# Mutating a minibinder against a DinB family protein

The target was a DinB family protein from Caldilineaceae.

Target sequence: MSATADEIIAKTNATHAKFLAYIASLDADAVNRRPADDRWSPREIVAHLTDAERAHRRFMQVVVSGSEMPVIENFDLDAWNAARIAKRANLTLDEMLAEFEKERAETLAYLPTIPDDAWELTGAHAALGTVSVEYVARIVGLHERLHLKEMIEGVDVGA

Starting binder sequence: MTYFELLKKADKIFKNKNLSLEEKLEKAVELVFEYYKDKEPLDKDDFDMFLFYLREKYGLSPKSAKLMFKIFEKIRKKRQQ

Predicted complex (target, then binder):
């Protein structure tokens, strides 16, 4: 396992532990509340991160395998996110967290398999443009950290 | 300053039609350093998190993302001296 994969896994696990602890601290009203019309609830953030995790992992797999990412003209990230969140409208929080844990486990199992010379390979990411495998691998944890900060600092409105 | 206030200020920078792209990137880097001045030292991971937001929101080209990173590194090295 490369030093790059080890570092990314360690940082991602540290963030994930804080994310789960924060979600566990929320009561049912808080976990389902959108703090504003244009912001997701914590539950919706879990759903979003679950699909983003799989998308990030699939990007890395395609690029590392030497395949080309399809070019998607006029990709609408907001519409894609909304549809993915809506698909999970009937799941309990526990079921959604189980999905997230499954996707995370697959990502963590995948990262050590990336050859050392593959980290700098690039592909066309539908939402991010041309990016390297290493950039996307690091984004897995940083994306979760961004939403964690959003939830923690965003709920202080009006205090 | 909260992280949402940081993101809102970044939105104003990128929506300002009187700024060149390079000016927007410089102001964004200065802004994220300002957010972290009374917090933990801004490291590469926190910069990459902020850059990820900007790339998703404003569609920064790879060239623009690299320029922003170069600006970040220049300022970070200067502050470490």
């Amino acid at each position: 396992m490369s030093a790059t994969a080890d570092e990314i896994i360690a940082k991602t696990n540290a963030t994930h532990a804080k994310f789960l602890a924060y979600i566990a601290s929320l009561d049912a009203d808080a976990v389902n509340r959108r703090p504003a019309d244009d912001r997701w609830s914590p539950r919706e953030i879990v759903a979003h991160l679950t699909d983003a995790e799989r998308a990030h992992r699939r990007f890395m797999q395609v690029v590392v395998s030497g395949s080309e990412m399809p070019v998607i003209e006029n990709f609408d990230l907001d519409a894609w996110n909304a549809a993915r969140i809506a698909k999970r409208a009937n799941l309990t929080l526990d079921e959604m967290l189980a999905e997230f844990e499954k996707e995370r486990a697959e990502t963590l199992a995948y990262l050590p398999t990336i050859p050392d010379d593959a980290w700098e390979l690039t592909g066309a990411h539908a939402a991010l443009g041309t990016v390297s495998v290493e950039y996307v691998a690091r984004i897995v944890g940083l994306h979760e950290r961004l939403h964690l900060k959003e939830m923690i600092e965003g709920v202080d409105v009006g205090a | 300053m909260t992280y949402f206030e940081l993101l809102k200020k970044a939105d104003k920078i990128f929506k300002n039609k009187n700024l060149s792209l390079e000016e927007k990137l410089e102001k964004a880097v200065e802004l994220v350093f300002e957010y972290y001045k009374d917090k933990e030292p801004l490291d590469k991971d926190d910069f990459d998190m902020f850059l990820f937001y900007l790339r998703e929101k404003y569609g920064l080209s790879p060239k623009s993302a690299k320029l922003m990173f170069k600006i970040f590194e220049k300022i970070r090295k200067k502050r470490q001296q």

None of these binders was made or tested, so every structure and binding effect described here is a prediction.

## Round 1: F52M

F52, on the binder's third helix, rested against target residues L128, I139, H143 and L146. Changing it to methionine ranked worse, so the starting design remained the parent sequence. M52 kept most of those neighbors and reached L142, but lost L128, and some contacts elsewhere rearranged. A flexible chain probably filled this largely hydrophobic patch less well than a flat ring.

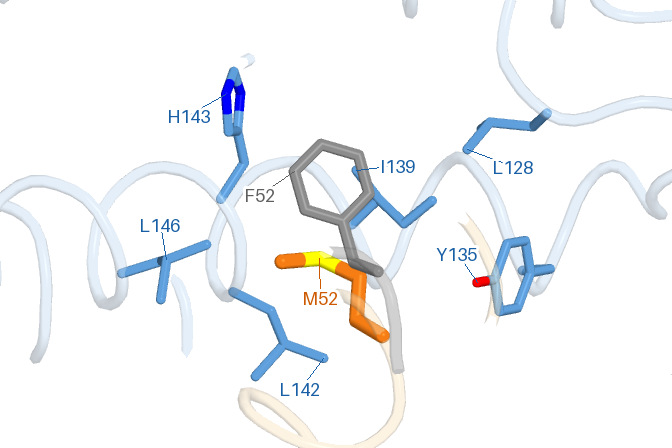
F52M, with the old side chain in gray, the new one in orange and target residues, including L128, I139, H143 and L146, in blue. Here and below, any dashes link polar atoms that lie close in one sampled model; some don't hold up in repeat predictions, and the text doesn't count them.

## Round 2: E56D

The binder's E56, also on helix 3, lay against the target's L77. Shortening it to aspartate was predicted to be harmful. D56 only grazed L77 and A127, and the binder shifted on the target. Since the charge was unchanged, the likely cost was lost reach.

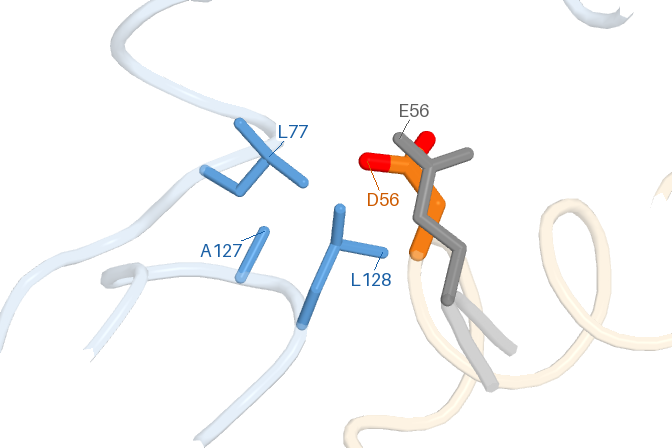
E56D beside target residues L77, A127 and L128.

## Round 3: D48M

Methionine replaced D48, a helix 3 residue that just brushed the target's L142. The mutation was predicted to be tolerated, with no clear gain, and was not kept. M48 settled against target Y135, R138 and L142, while the binder's Y35 lost its hydrogen bond to target K149. The two effects may have canceled out.

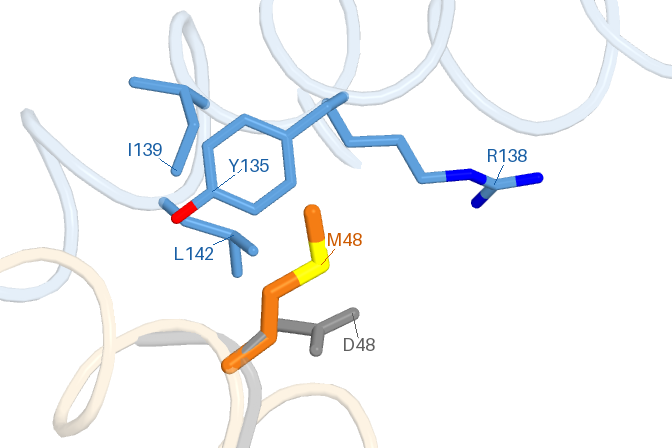
D48M with target residues Y135, R138, I139 and L142.

## Round 4: D46T and F52H

Two helix 3 residues changed together: D46, which formed a salt bridge with target R145, became threonine, and F52, in the patch around target I139 and L146, became histidine. The pair was computed to be strongly unfavorable, and the binder could not be placed reliably. Removing a charge pair and putting a polar ring among greasy side chains could both have contributed.

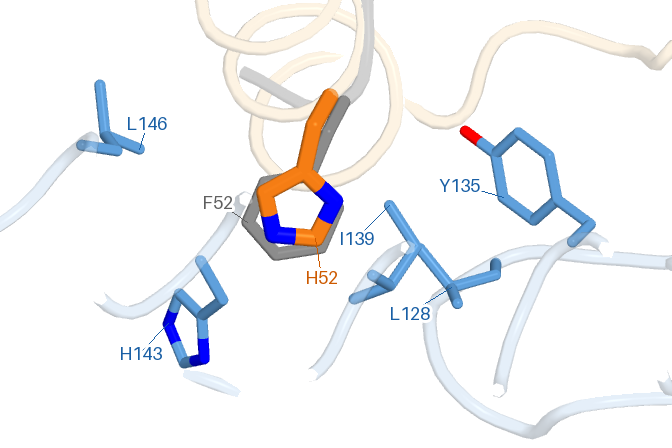
F52H among target residues L128, I139, H143 and L146.

## Round 5: D48S and E56K

On the same helix, serine replaced D48, at the edge of target L142, and lysine replaced E56, which leaned on target L77. This variant ranked far worse than the parent sequence. It gave no trustworthy binding pose to inspect. The charge reversal was a plausible cause, but its effect could not be separated from the serine's.

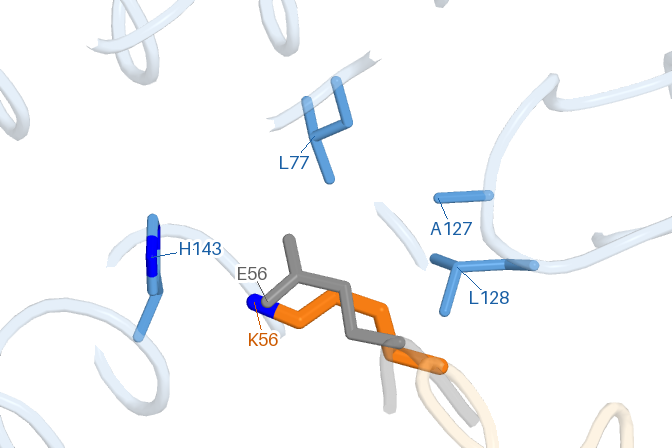
E56K near target residues L77, A127, L128 and H143.

## Round 6: Y3D

Y3, on the binder's first helix, nestled against target L146, K149 and E153 and made a backbone hydrogen bond to E153. Aspartate here was predicted to be severely damaging, leaving the binding geometry uncertain. It presumably gave up the ring's broad packing surface while bringing a negative charge close to E153.

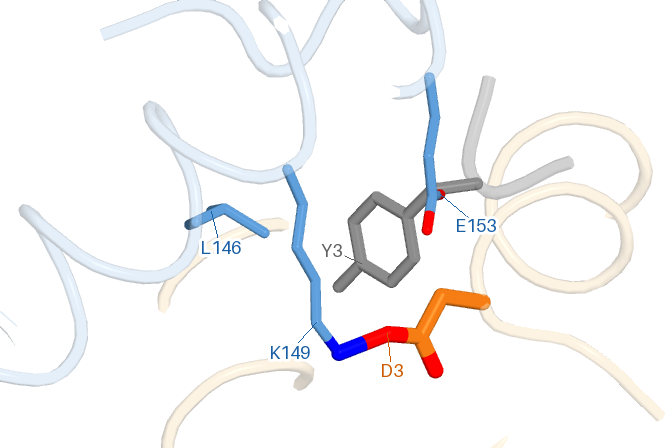
Y3D with target residues L146, K149 and E153.

## Round 7: Y35N

From helix 2, the binder's Y35 hydrogen-bonded to target K149 and E153. With asparagine in its place, the design was expected to be a much weaker binder. No dependable model of the complex emerged. Asparagine can form hydrogen bonds too, but was probably too short to reach the same partners.

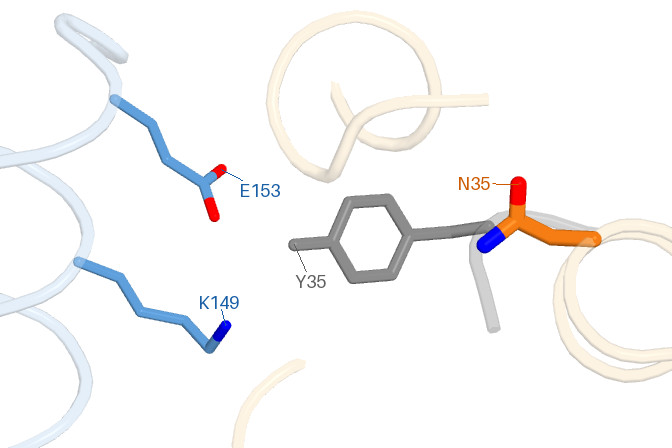
Y35N beside target residues K149 and E153.

## Round 8: D48Y

The binder's D48, with its faint contact to target L142, was changed to tyrosine. The mutation was computed to be highly unfavorable, and the binder's position was unresolved. Given the neutral result for methionine, a rigid ring may have been harder to accommodate than a chain that could bend.

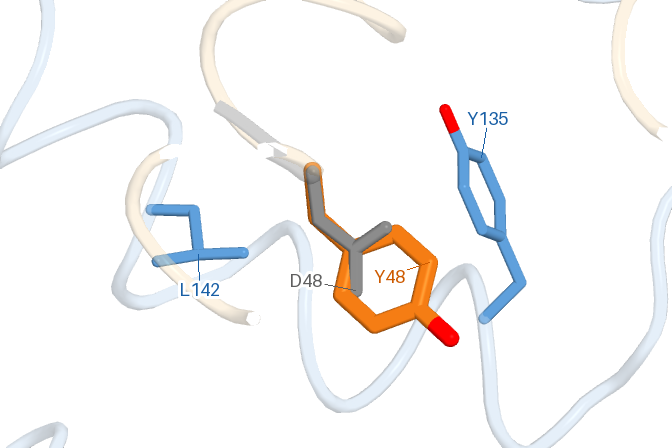
D48Y laid onto the parent sequence's pose, with target residues Y135 and L142.

## Round 9: Y36A

Y36, on binder helix 2, made only glancing contact with target K149. Trimming it to alanine ranked far worse and produced no reliable pose. So slight a contact did not explain the result, although the ring may have supported the binder's own fold.

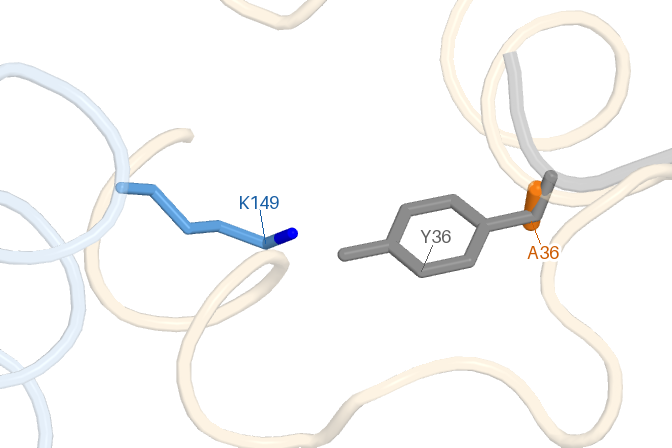
Y36A superimposed on the parent sequence's pose, with target residue K149.

## Round 10: D45E

D45, on binder helix 3, formed a salt bridge with target K11 and sat against both K11 and L142. Lengthening it to glutamate was predicted to be damaging. E45 paired with both K11 and R145 but left L142, while binder Y3 lost its packing against E153 and Y35 its hydrogen bond to K149. The added salt bridge apparently did not make up for a poorer fit.

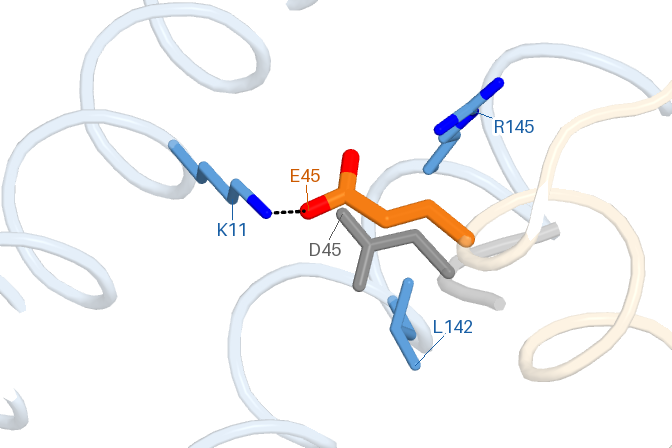
D45E with target residues K11, L142 and R145.

## Round 11: Y35H

Histidine was tried in place of the binder's Y35, the hydrogen-bonding partner of target K149 and E153. This was predicted to be very harmful, and the complex could not be modeled with confidence. Together with Y35N, it suggested that the site needed tyrosine's long reach and terminal hydroxyl, which a smaller polar ring could not supply.

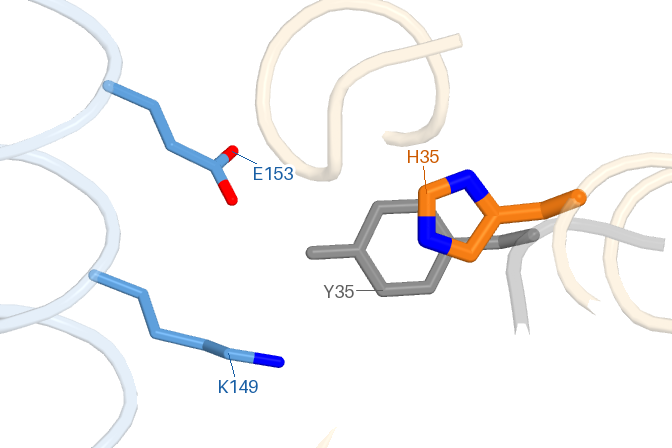
Y35H near target residues K149 and E153.

## Round 12: D45T

The binder's D45, which touched target L142 and paired with K11, became threonine. The design ranked far below the parent sequence, with no well-defined pose. Threonine cannot form a salt bridge, which may be why it fared worse than glutamate, a replacement that kept the charge.

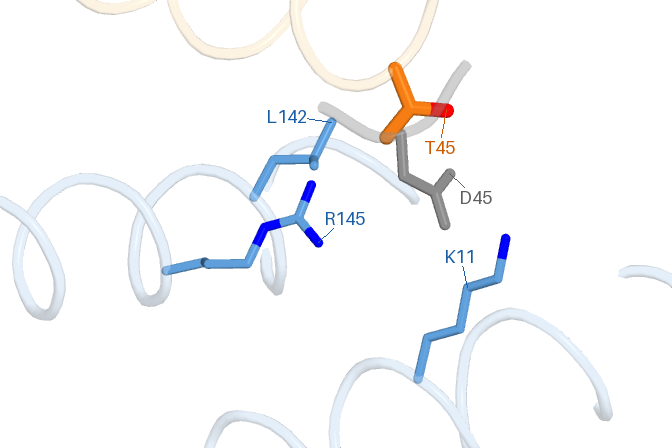
D45T beside target residues K11, L142 and R145.

## Round 13: M49F and L51F

Two residues on binder helix 3 became phenylalanine: M49, tucked against target R145, L146 and K149, and L51, which had no consistent target contact. The combination was computed to be very unfavorable. The binder's placement was too uncertain to read contacts from. A ring at 49 could have crowded the interface, or one at 51 could have disturbed the binder's fold.

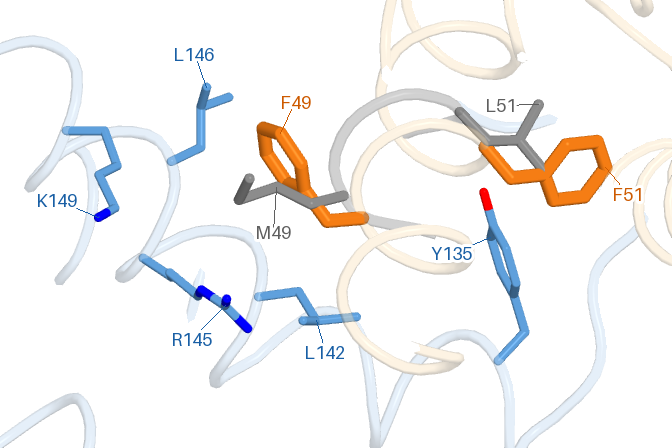
M49F and L51F with target residues including R145, L146 and K149.

## Round 14: E56N

Asparagine replaced E56, the binder's contact with target L77. The result was expected to be a weaker binder. N56 merely skimmed L77, A127 and L128, and binder Y35 lost its hydrogen bond to K149. As with aspartate, the side chain seemed too short to lie properly against L77.

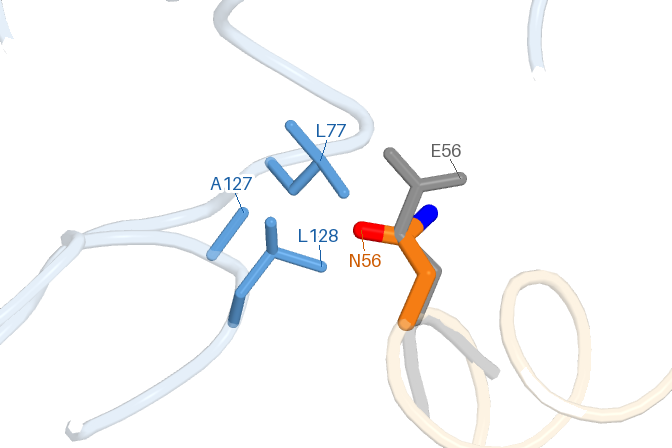
E56N with target residues L77, A127 and L128.

## Round 15: D46Q and R55I

On helix 3, glutamine replaced D46, the salt-bridge partner of target R145, and isoleucine replaced R55, which hydrogen-bonded to the backbone of target strand residues L128 and T130. The pair ranked worse. Q46 hardly reached R145, I55 rested on L128, the binder shifted, and its D45 stopped packing against K11. Either lost polar interaction could have mattered.

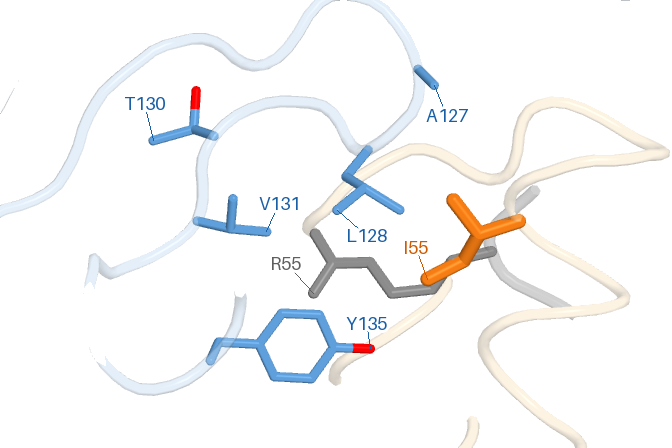
R55I near target residues including L128, T130 and Y135.

## Round 16: R55Q and P62S

The binder's R55, bonded to the target backbone at L128 and T130, became glutamine, while P62, on helix 4 and scarcely touching T130, became serine. Together they were predicted to be advantageous, and this design became the parent sequence.

Q55 lay against L128 and hydrogen-bonded to target Y135, while S62 hydrogen-bonded to the T130 backbone. Elsewhere, binder T2 gained a hydrogen bond to the E153 backbone and L7 met E150, although D45 no longer packed against K11. Serine, unlike proline, can donate a hydrogen bond, so it may have taken over the hold on the strand as glutamine engaged Y135. Neither mutation was tried alone, so the credit belonged to the pair.

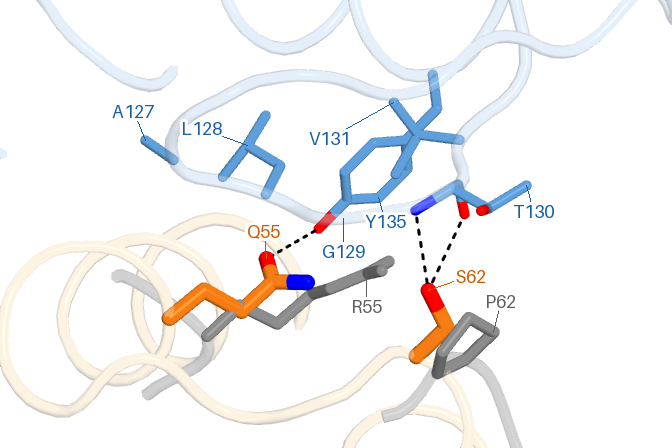
R55Q and P62S with target residues including L128, T130 and Y135.

## Round 17: F4V

F4, on binder helix 1, touched the target's loop residue R39 and helix residue G154. Swapping it for valine was predicted to be helpful, and the mutation joined the parent sequence. V4 kept both contacts and added E150. Binder M49 also reached L142, while T2 lost its hydrogen bond to E153. The compact side chain may have let the binder sit more snugly.

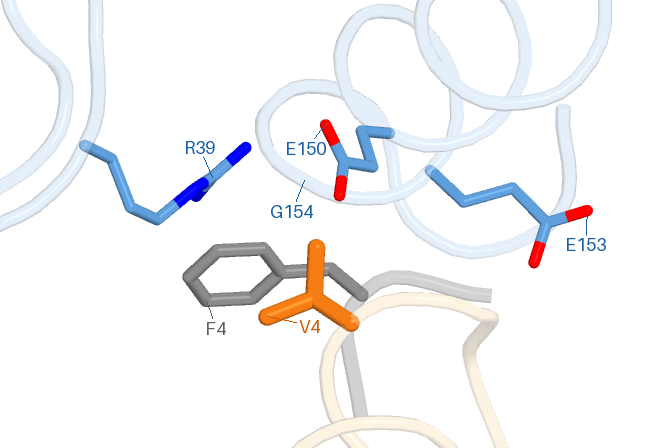
F4V among target residues R39, E150, E153 and G154.

## Round 18: M49W

The binder's M49, now in contact with target L142, R145, L146 and K149, was changed to tryptophan. This ranked far worse and was discarded. No convincing pose was found. The bulky double ring probably could not fit where methionine had, a reading consistent with the earlier variant containing M49F.

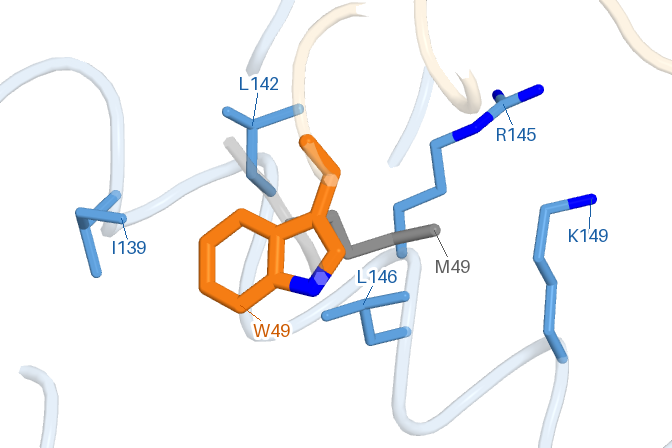
M49W with target residues including L142, R145, L146 and K149.

## The final design: F4V, R55Q and P62S

The best design came from round 17. It ranked far better than the start, and its interface was predicted with confidence.

Final sequence: MTYVELLKKADKIFKNKNLSLEEKLEKAVELVFEYYKDKEPLDKDDFDMFLFYLQEKYGLSSKSAKLMFKIFEKIRKKRQQ

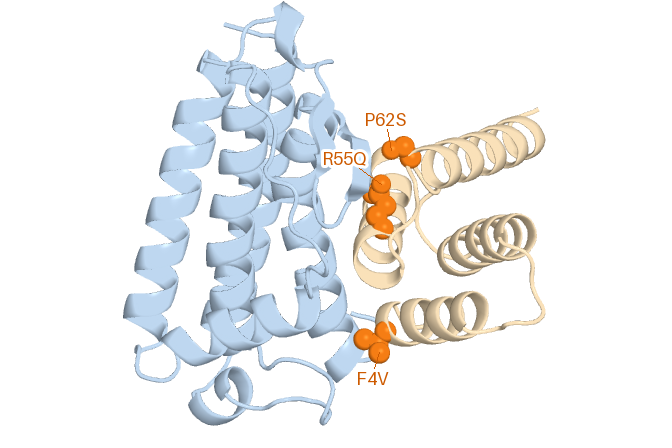
The final complex, with the target in pale blue, the binder in pale orange and the side chains that differ from the start as orange spheres.

## What this target wants from a binder

The predictions favored a closely fitted hydrophobic center: binder F52 against target L128, I139, H143 and L146, with flexible M49 alongside. They also favored tyrosines at binder positions 3 and 35, packing against and hydrogen-bonding to target K149 and E153. Short acids at 45 and 46 matched target K11 and R145, although D46 was never changed alone, and position 56 did best with glutamate's reach toward L77.

The predicted gains came around this center, from a compact valine at 4 and the polar pair Q55 and S62 facing target Y135 and T130. The predictions argued against shortening Y3, Y35 or E56, altering D45 or F52, and putting large rings at 48 or 49. They also favored keeping Y36, a reminder that a residue with little target contact is not necessarily free to change.